Designing a minibinder for a GyrI-like protein

The target is a GyrI-like small molecule binding domain-containing protein from an unclassified Lactobacillus.

Target sequence: MSKIKIDSFLFGGEPHFPSELDEDGSFQSAWNEFYNSSEFNEVINQLKGQHFPLRALGITQFGPENFMYWVGLELPSDKFEIPEKWMKLELPAGTAYEEKRLDLGWRELPVEFSINLVYNAADKEQAKLPTNISYTDKPYFVERIKLNEDLSEPKEHQYFIYEGIEEEPLED

Starting binder: MELEREDRPREGLTVRLYREPRGVRLVINFHGRTYSVYLVDVDNEELLDSFIRRVINAFAAAR

Here is the predicted structure of the unmutated complex.
Amino acid sequence: MSKIKIDSFLFGGEPHFPSELDEDGSFQSAWNEFYNSSEFNEVINQLKGQHFPLRALGITQFGPENFMYWVGLELPSDKFEIPEKWMKLELPAGTAYEEKRLDLGWRELPVEFSINLVYNAADKEQAKLPTNISYTDKPYFVERIKLNEDLSEPKEHQYFIYEGIEEEPLED
Amino acid sequence: MELEREDRPREGLTVRLYREPRGVRLVINFHGRTYSVYLVDVDNEELLDSFIRRVINAFAAAR
Repeated sequence: MSKIKIDSFLFGGEPHFPSELDEDGSFQSAWNEFYNSSEFNEVINQLKGQHFPLRALGITQFGPENFMYWVGLELPSDKFEIPEKWMKLELPAGTAYEEKRLDLGWRELPVEFSINLVYNAADKEQAKLPTNISYTDKPYFVERIKLNEDLSEPKEHQYFIYEGIEEEPLED
Repeated sequence: MELEREDRPREGLTVRLYREPRGVRLVINFHGRTYSVYLVDVDNEELLDSFIRRVINAFAAAR
């Protein structure tokens, strides 16, 4: 596990909600649908044409007592055209804690387990991950998956969580 | 930043949509905690409305 600096980056893809979790606590069905879609192939071909690295993104965006899970691709700019049904996000620059794995495919561990890998590693080394990521200015857990050009088994998964700045609750 | 829409679907839950030059910011206040989503380059209003409803439904189920 290491502390790194993340530049801001763009995401294009689709949101998913906790009611869409598979029985094993993952979003494997969402990934399978995304990977097999014509929209995915269309965007992949455009990214290759622009010589942009092929990176799939699984983003957990935390809220109070809830979360969203975004399935998509990293985009080269905010001007990159995406399919009509996809949405575009910009993820912030910042300091993050990362963990890398080499042997995981598109089938992911349950979301909760993957998050705990990063929290447990950070807890051992030092200190100051937020007590609750939902209360920070950067409430994201990101999986960035490096794809081969032939879309065979991914070579590397990068998991990271932003250090962020914990915010005080607003008075009602 | 320009407030375009406000929903108060239940007690303790306010959802506001702000139009910005590069996109929209959906701001959710749930029992005094703020949660925001920044969507870039939004031009499909039906998709945006569907997304907002899904967010509201997810928070309406939260306890």

All structures here are computed, so every effect on binding is a prediction rather than a measurement.

What happens if the binder changes from A to L at position 58? This helix alanine touches the target's F17, and its backbone hydrogen-bonds to target N66. The change is predicted to be helpful and becomes the running best. Leucine contacts F17, P18 and N66, although that hydrogen bond goes, as does one from binder R54 to target P15. The larger side chain probably covers this partly nonpolar patch more fully.

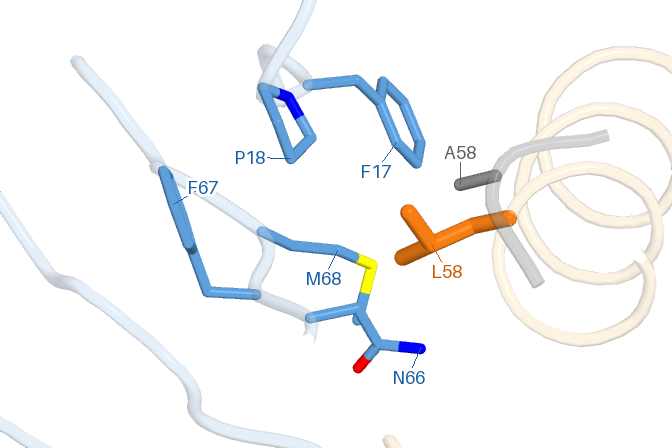
A to L at position 58, with the old side chain gray, the new one orange, and target residues including F17, P18 and N66 blue. Only one of the repeated predictions is pictured each time, with dashes for its possible hydrogen bonds; the text counts only contacts that most of the models share.

How about F to Y at position 30, L to T at 47 and R to Q at 54? The original residues touch target P64, K85 and M87, and F17 respectively, and R54 forms a salt bridge with target E20. The modelled interaction gets much weaker. Those contacts persist except for the salt bridge, and T47 hydrogen-bonds to the backbone of target E84 while binder N44 stops doing so. The lost charge pair may matter, but no change is isolated.

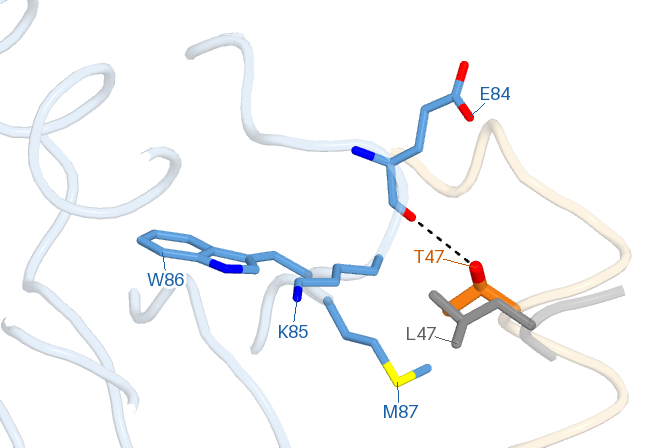
L to T at position 47, with target E84, K85, W86 and M87.

What comes of F to R at position 30 with L to Y at 39? Both strand residues make nonpolar contacts, with target P64 and M87 respectively. The pair is predicted to be very harmful. The binder can no longer be placed reliably, so we can only suspect that added charge or bulk suits these surfaces poorly.

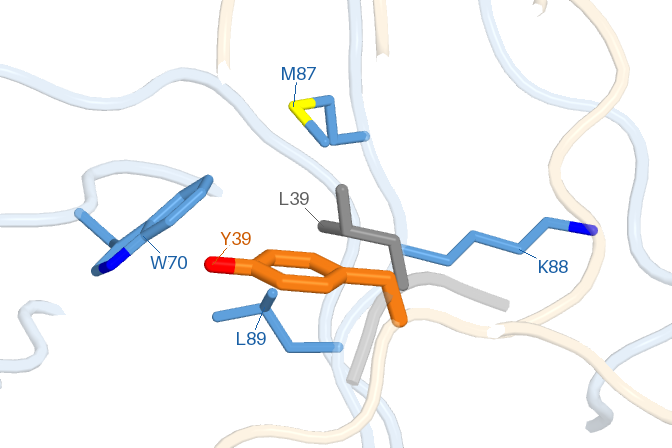
L to Y at position 39, with target W70, M87, K88 and L89.

Does it matter if we go from L to T at position 58, where leucine meets target F17, P18 and N66? The change is predicted to be neutral, and leucine stays. Threonine gives up P18, keeps the other contacts and restores the backbone hydrogen bond to N66. Apparently either of these side chains, both larger than alanine, can serve here.

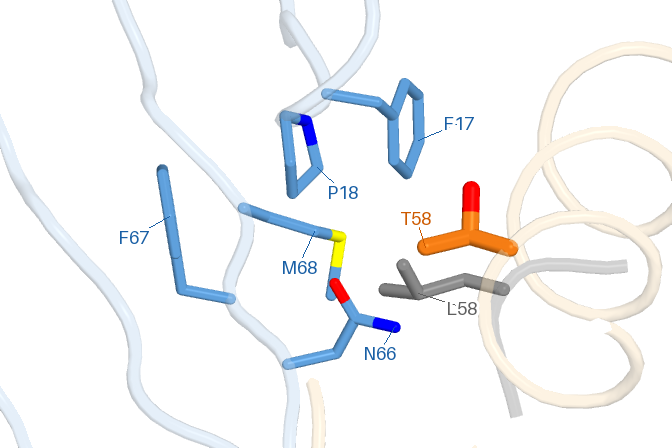
L to T at position 58, with target F17, P18 and N66.

What do A to L at position 60 and A to S at 62 do together? A60 has no lasting contact with the target, and A62 only grazes target N66. The modelled interaction gets stronger, and both changes join the running best. L60 stays out of contact, while S62 hydrogen-bonds to N66. A hydroxyl is a natural partner for asparagine, though the gain belongs to the pair.

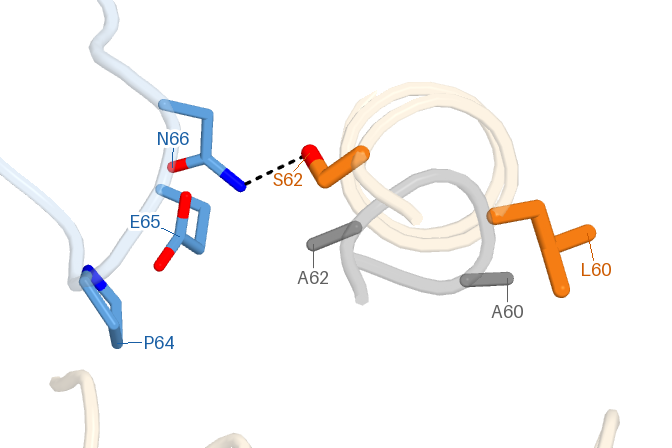
A to S at position 62 and A to L at 60, with target P64, E65 and N66.

Now, what about E to L at position 4, G to D at 12 and Y to F at 38? The first two sit off the interface, and Y38 just brushes target K88 and L89. The combination is predicted to be beneficial, and all three are carried forward. None makes a new contact, and binder D41 rests less closely against K88 while keeping their salt bridge. The contacts do not explain this result.

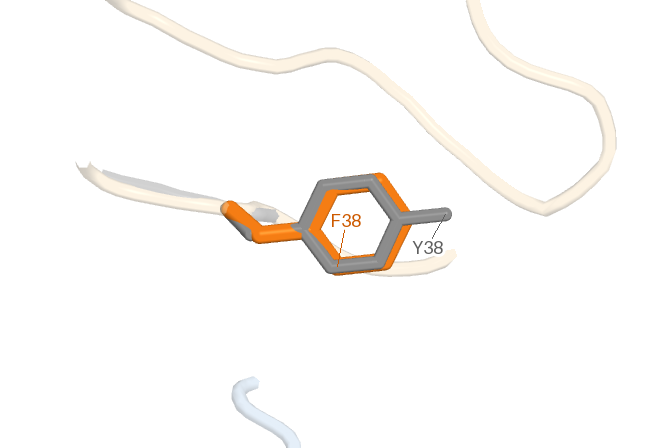
Y to F at position 38, with no target residue near enough to draw.

Would a charge reversal, R to E at position 10, register? This loop arginine has no persistent partner on the target. The change is predicted to be harmless, and the running best stands. Glutamate finds no partner either, which probably explains why the charge matters so little.

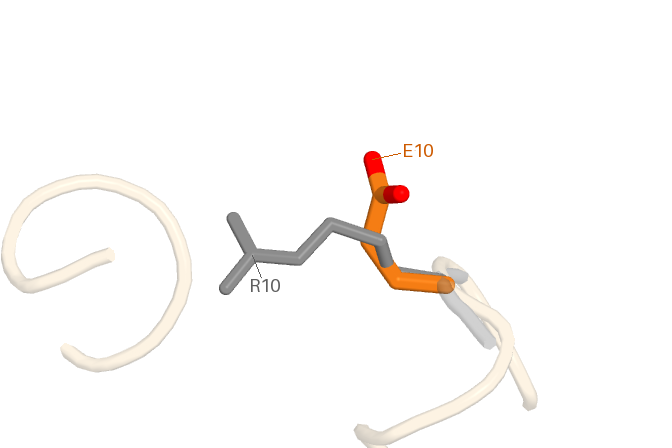
R to E at position 10, with no target residue close enough to show.

What follows from F to L at position 59, where the ring lies against target N66? The modelled interaction gets weaker, so phenylalanine stays. Leucine only skims target P64 and N66, although binder H31 gains a hydrogen bond to target E65. A broad ring probably reaches this loop better than a shorter, branched side chain.

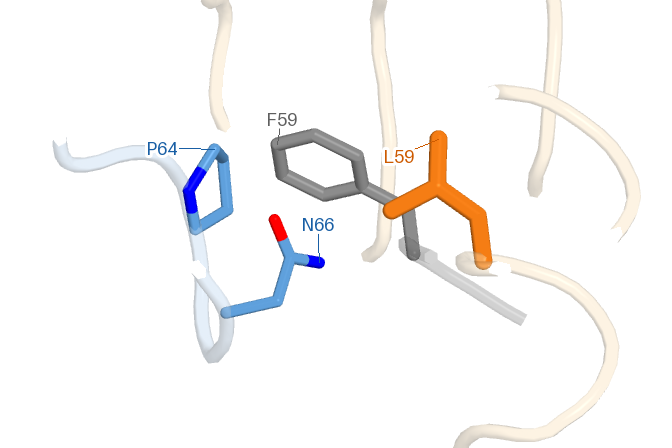
F to L at position 59, with target P64 and N66.

Suppose we combine R to I at position 54 with S to K at 62? R54 touches target F17 and pairs with E20, while S62 hydrogen-bonds to target N66. This variant is predicted to be strongly deleterious. The binder shifts, I54 meets target P15 and M68, and K62 loses touch. New backbone hydrogen bonds form to target S134 and E90, but seemingly cannot make up for the polar links lost at both changed positions.

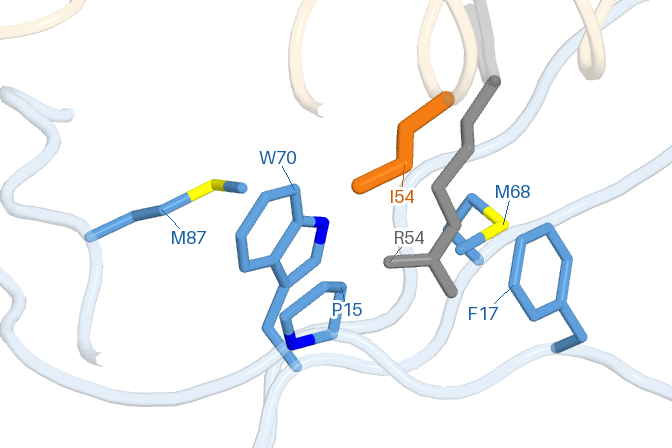
R to I at position 54, with the old binder laid onto the new pose and target P15, F17 and M68 shown.

What does Y to F at position 35 do, given that this strand tyrosine rests against target F62 and S134? The modelled interaction is essentially unchanged, and tyrosine is retained. Phenylalanine leaves S134 and lies along target Q61, F62, G63 and M68. The ring seems to be enough without its hydroxyl.

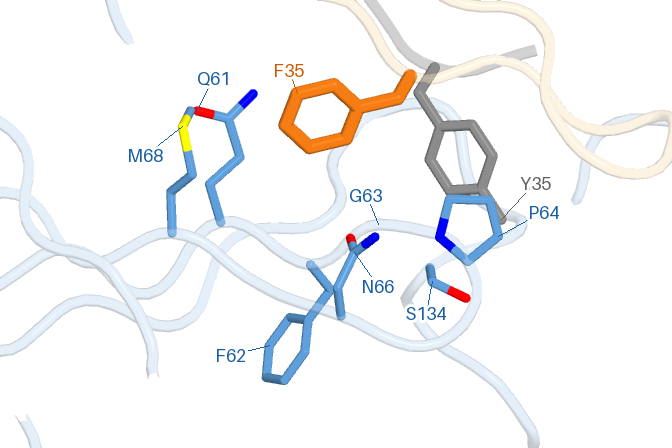
Y to F at position 35, with target Q61, F62, G63, M68 and S134.

How does R to E at position 10 fare alongside I to T at 52? Neither original residue holds a contact with the target. The pair is predicted to be neutral and is not adopted. The new residues also stay clear, and binder Y35 loses S134 at no evident cost. Both positions appear tolerant.

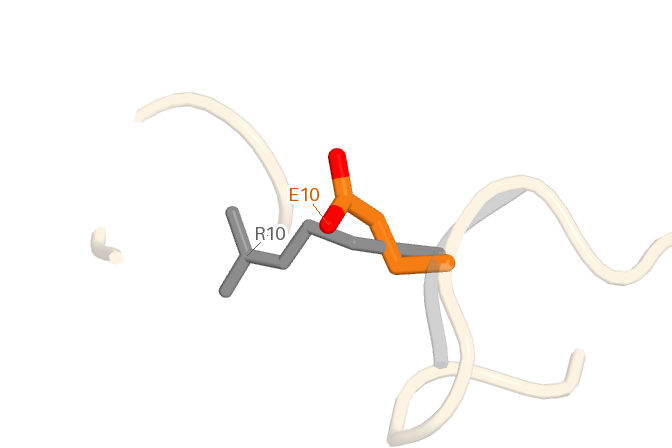
R to E at position 10, without any target residue in drawing range.

What should we expect from R to Y at position 33 and F to V at 51? R33 lies against target Y135 and P169 and hydrogen-bonds to the backbone of E167. F51 sits among target P15, M68, W70 and M87. The predicted effect is severely harmful, and no dependable binding arrangement emerges. Valine may leave that hydrophobic cluster underfilled, but the loss of arginine could also be responsible.

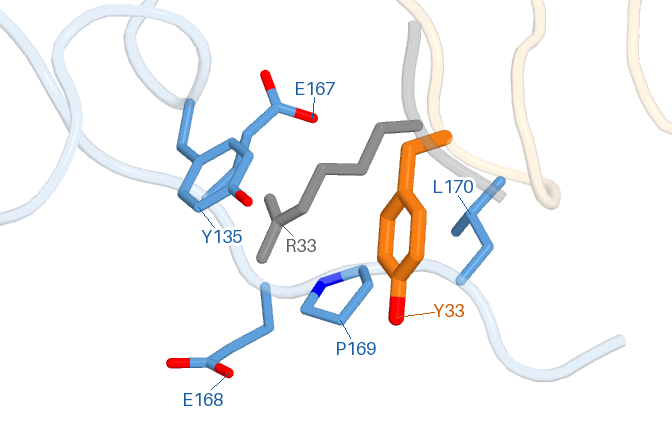
R to Y at position 33, with the variant laid onto the earlier design's pose beside target Y135, E167 and P169.

What if we restore two starting residues, with F to Y at position 38 and S to A at 62? F38 is marginally in contact with target K88 and L89, and S62 hydrogen-bonds to N66. The modelled interaction gets weaker, so neither is kept. Y38 reaches target E90, but A62 lacks the hydroxyl for the hydrogen bond. This fits a useful role for serine without separating the two changes.

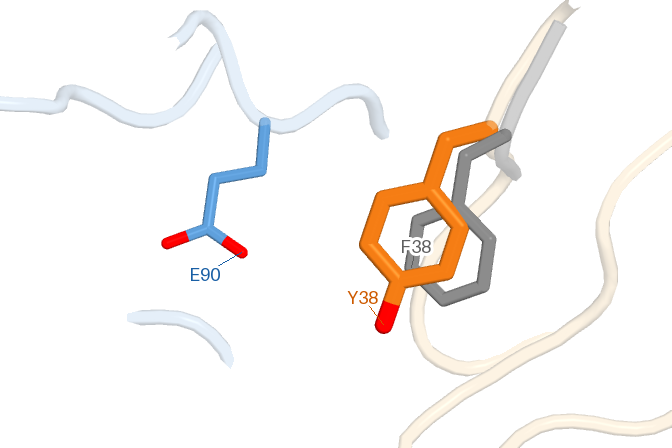
F to Y at position 38, with target E90.

Where do R to K at position 33, V to N at 37 and F to Y at 59 take us? R33 engages target Y135, P169 and E167, V37 touches target F62, and F59 touches N66. Together the changes are predicted to be highly deleterious. K33 keeps only Y135, and N37 leaves F62 to graze target Q61 and Y140, while Y59 holds N66 and adds P64. The losses at 33 and 37 are the likelier causes, since lysine lacks arginine's flat, hydrogen-bonding tip and asparagine is a polar neighbor for an aromatic ring.

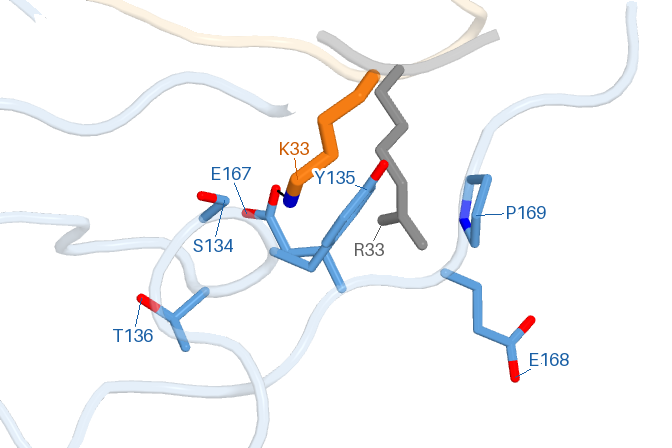
R to K at position 33, with target Y135, E167 and P169.

And L to K at position 39 with D to N at 41? L39 rests on target M87, and D41 forms a salt bridge with target K88. The modelled interaction becomes far weaker. Both new residues make only glancing contacts, and binder V40 loses its backbone hydrogen bond with K88. Adding a positive charge and removing a negative one near that lysine plausibly loosens the strand pairing.

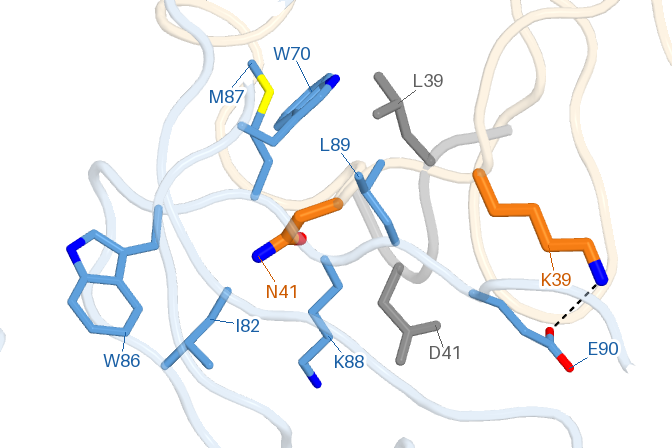
L to K at position 39 and D to N at 41, with target W86, M87, K88 and E90.

What results from G to I at position 32, S to Q at 36 and V to E at 40? G32 lightly touches target L170 and D172, and the backbone of S36 hydrogen-bonds to target Q61. V40 pairs backbones with target K88 and leans on K88 and L89. The variant is predicted to be harmful. I32 gains contact with P169 and a backbone bond to L170, and Q36 keeps the bond to Q61. E40 keeps the pairing but leaves L89 and approaches target E90, so like-charge repulsion may contribute.

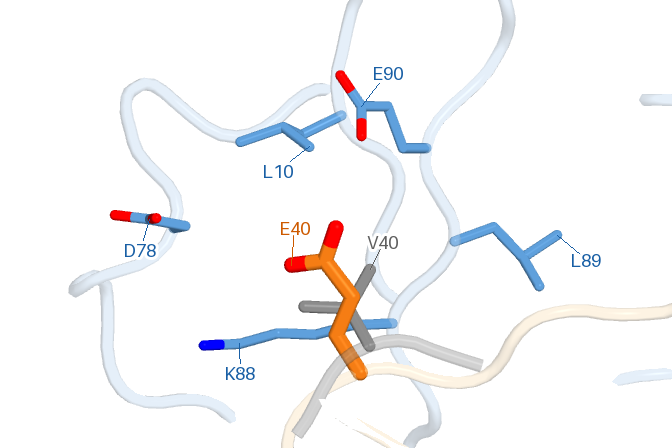
V to E at position 40, with target D78, K88, L89 and E90.

How does V to H at position 40 compare, replacing the same valine beside target K88 and L89? It is predicted to be deleterious, and valine remains. Histidine preserves the backbone pairing and even hydrogen-bonds to target E90, but like glutamate it loses L89. The site seems to prefer a compact, nonpolar residue suited to a strand.

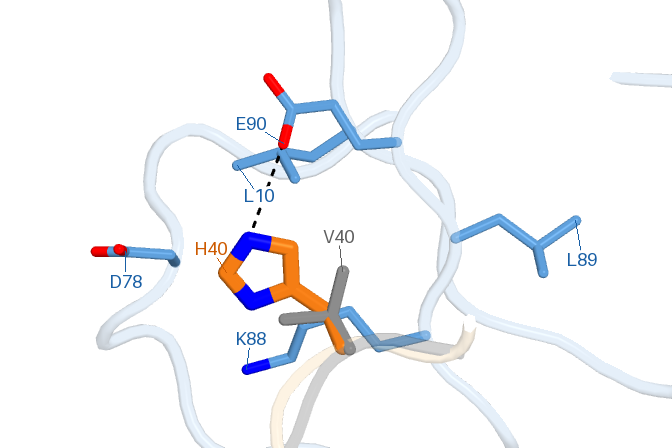
V to H at position 40, with target K88, L89 and E90.

What is the effect of R to I at position 22, R to F at 54 and V to M at 55? R22 forms salt bridges with target D78 and E90, R54 engages F17 and E20, and V55 skims target F17 and M68. The modelled interaction weakens sharply, and the binder has no trustworthy placement. Removing both arginines' charge pairs is a plausible cause, though the changes cannot be separated.

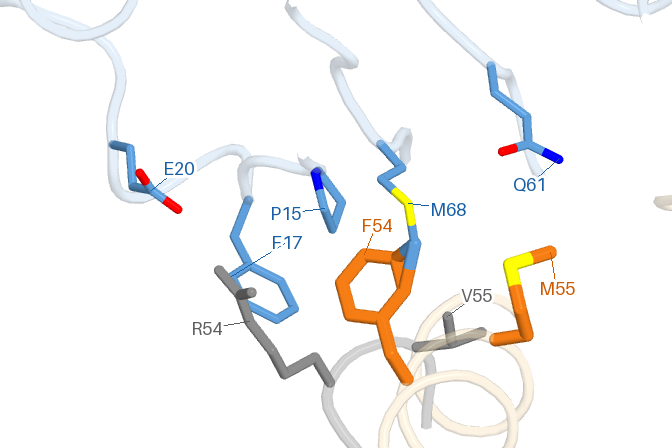
R to F at position 54 and V to M at 55, with target P15, F17, E20 and M68.

The best design overall carries E to L at position 4, G to D at 12, Y to F at 38, A to L at 58, A to L at 60 and A to S at 62. Its interface is modelled with confidence, and it is predicted to bind far better than the starting design.

Final binder: MELLREDRPREDLTVRLYREPRGVRLVINFHGRTYSVFLVDVDNEELLDSFIRRVINLFLASR

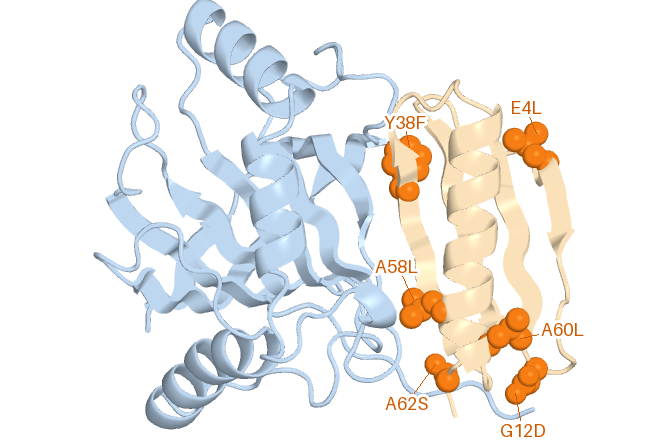
The whole final complex, with the target pale blue, the binder pale orange and the side chains that differ from the start as orange spheres.

So what does this target want? Along the binder's helix, the predictions favor L47 and F51 against the hydrophobic surface around target M87, leucine or threonine at 58 against F17, and a ring at 59 and serine at 62 beside N66. Along the strand, they favor R33 against target Y135, an aromatic residue at 35 and valine at 37 against F62, L39 on M87, and V40 pairing with K88 while touching L89.

The predictions also favor keeping complementary charges: binder R22 with target D78 and E90, D41 with K88, and R54 with E20. Every variant replacing R54 fares much worse, though always with other changes, and most of these preferences likewise rest on combined changes. Single changes argue against leucine at 59 and histidine at 40. Combined ones advise against shrinking F51, breaking the salt bridges, or putting polar side chains at 37, 39 and 40.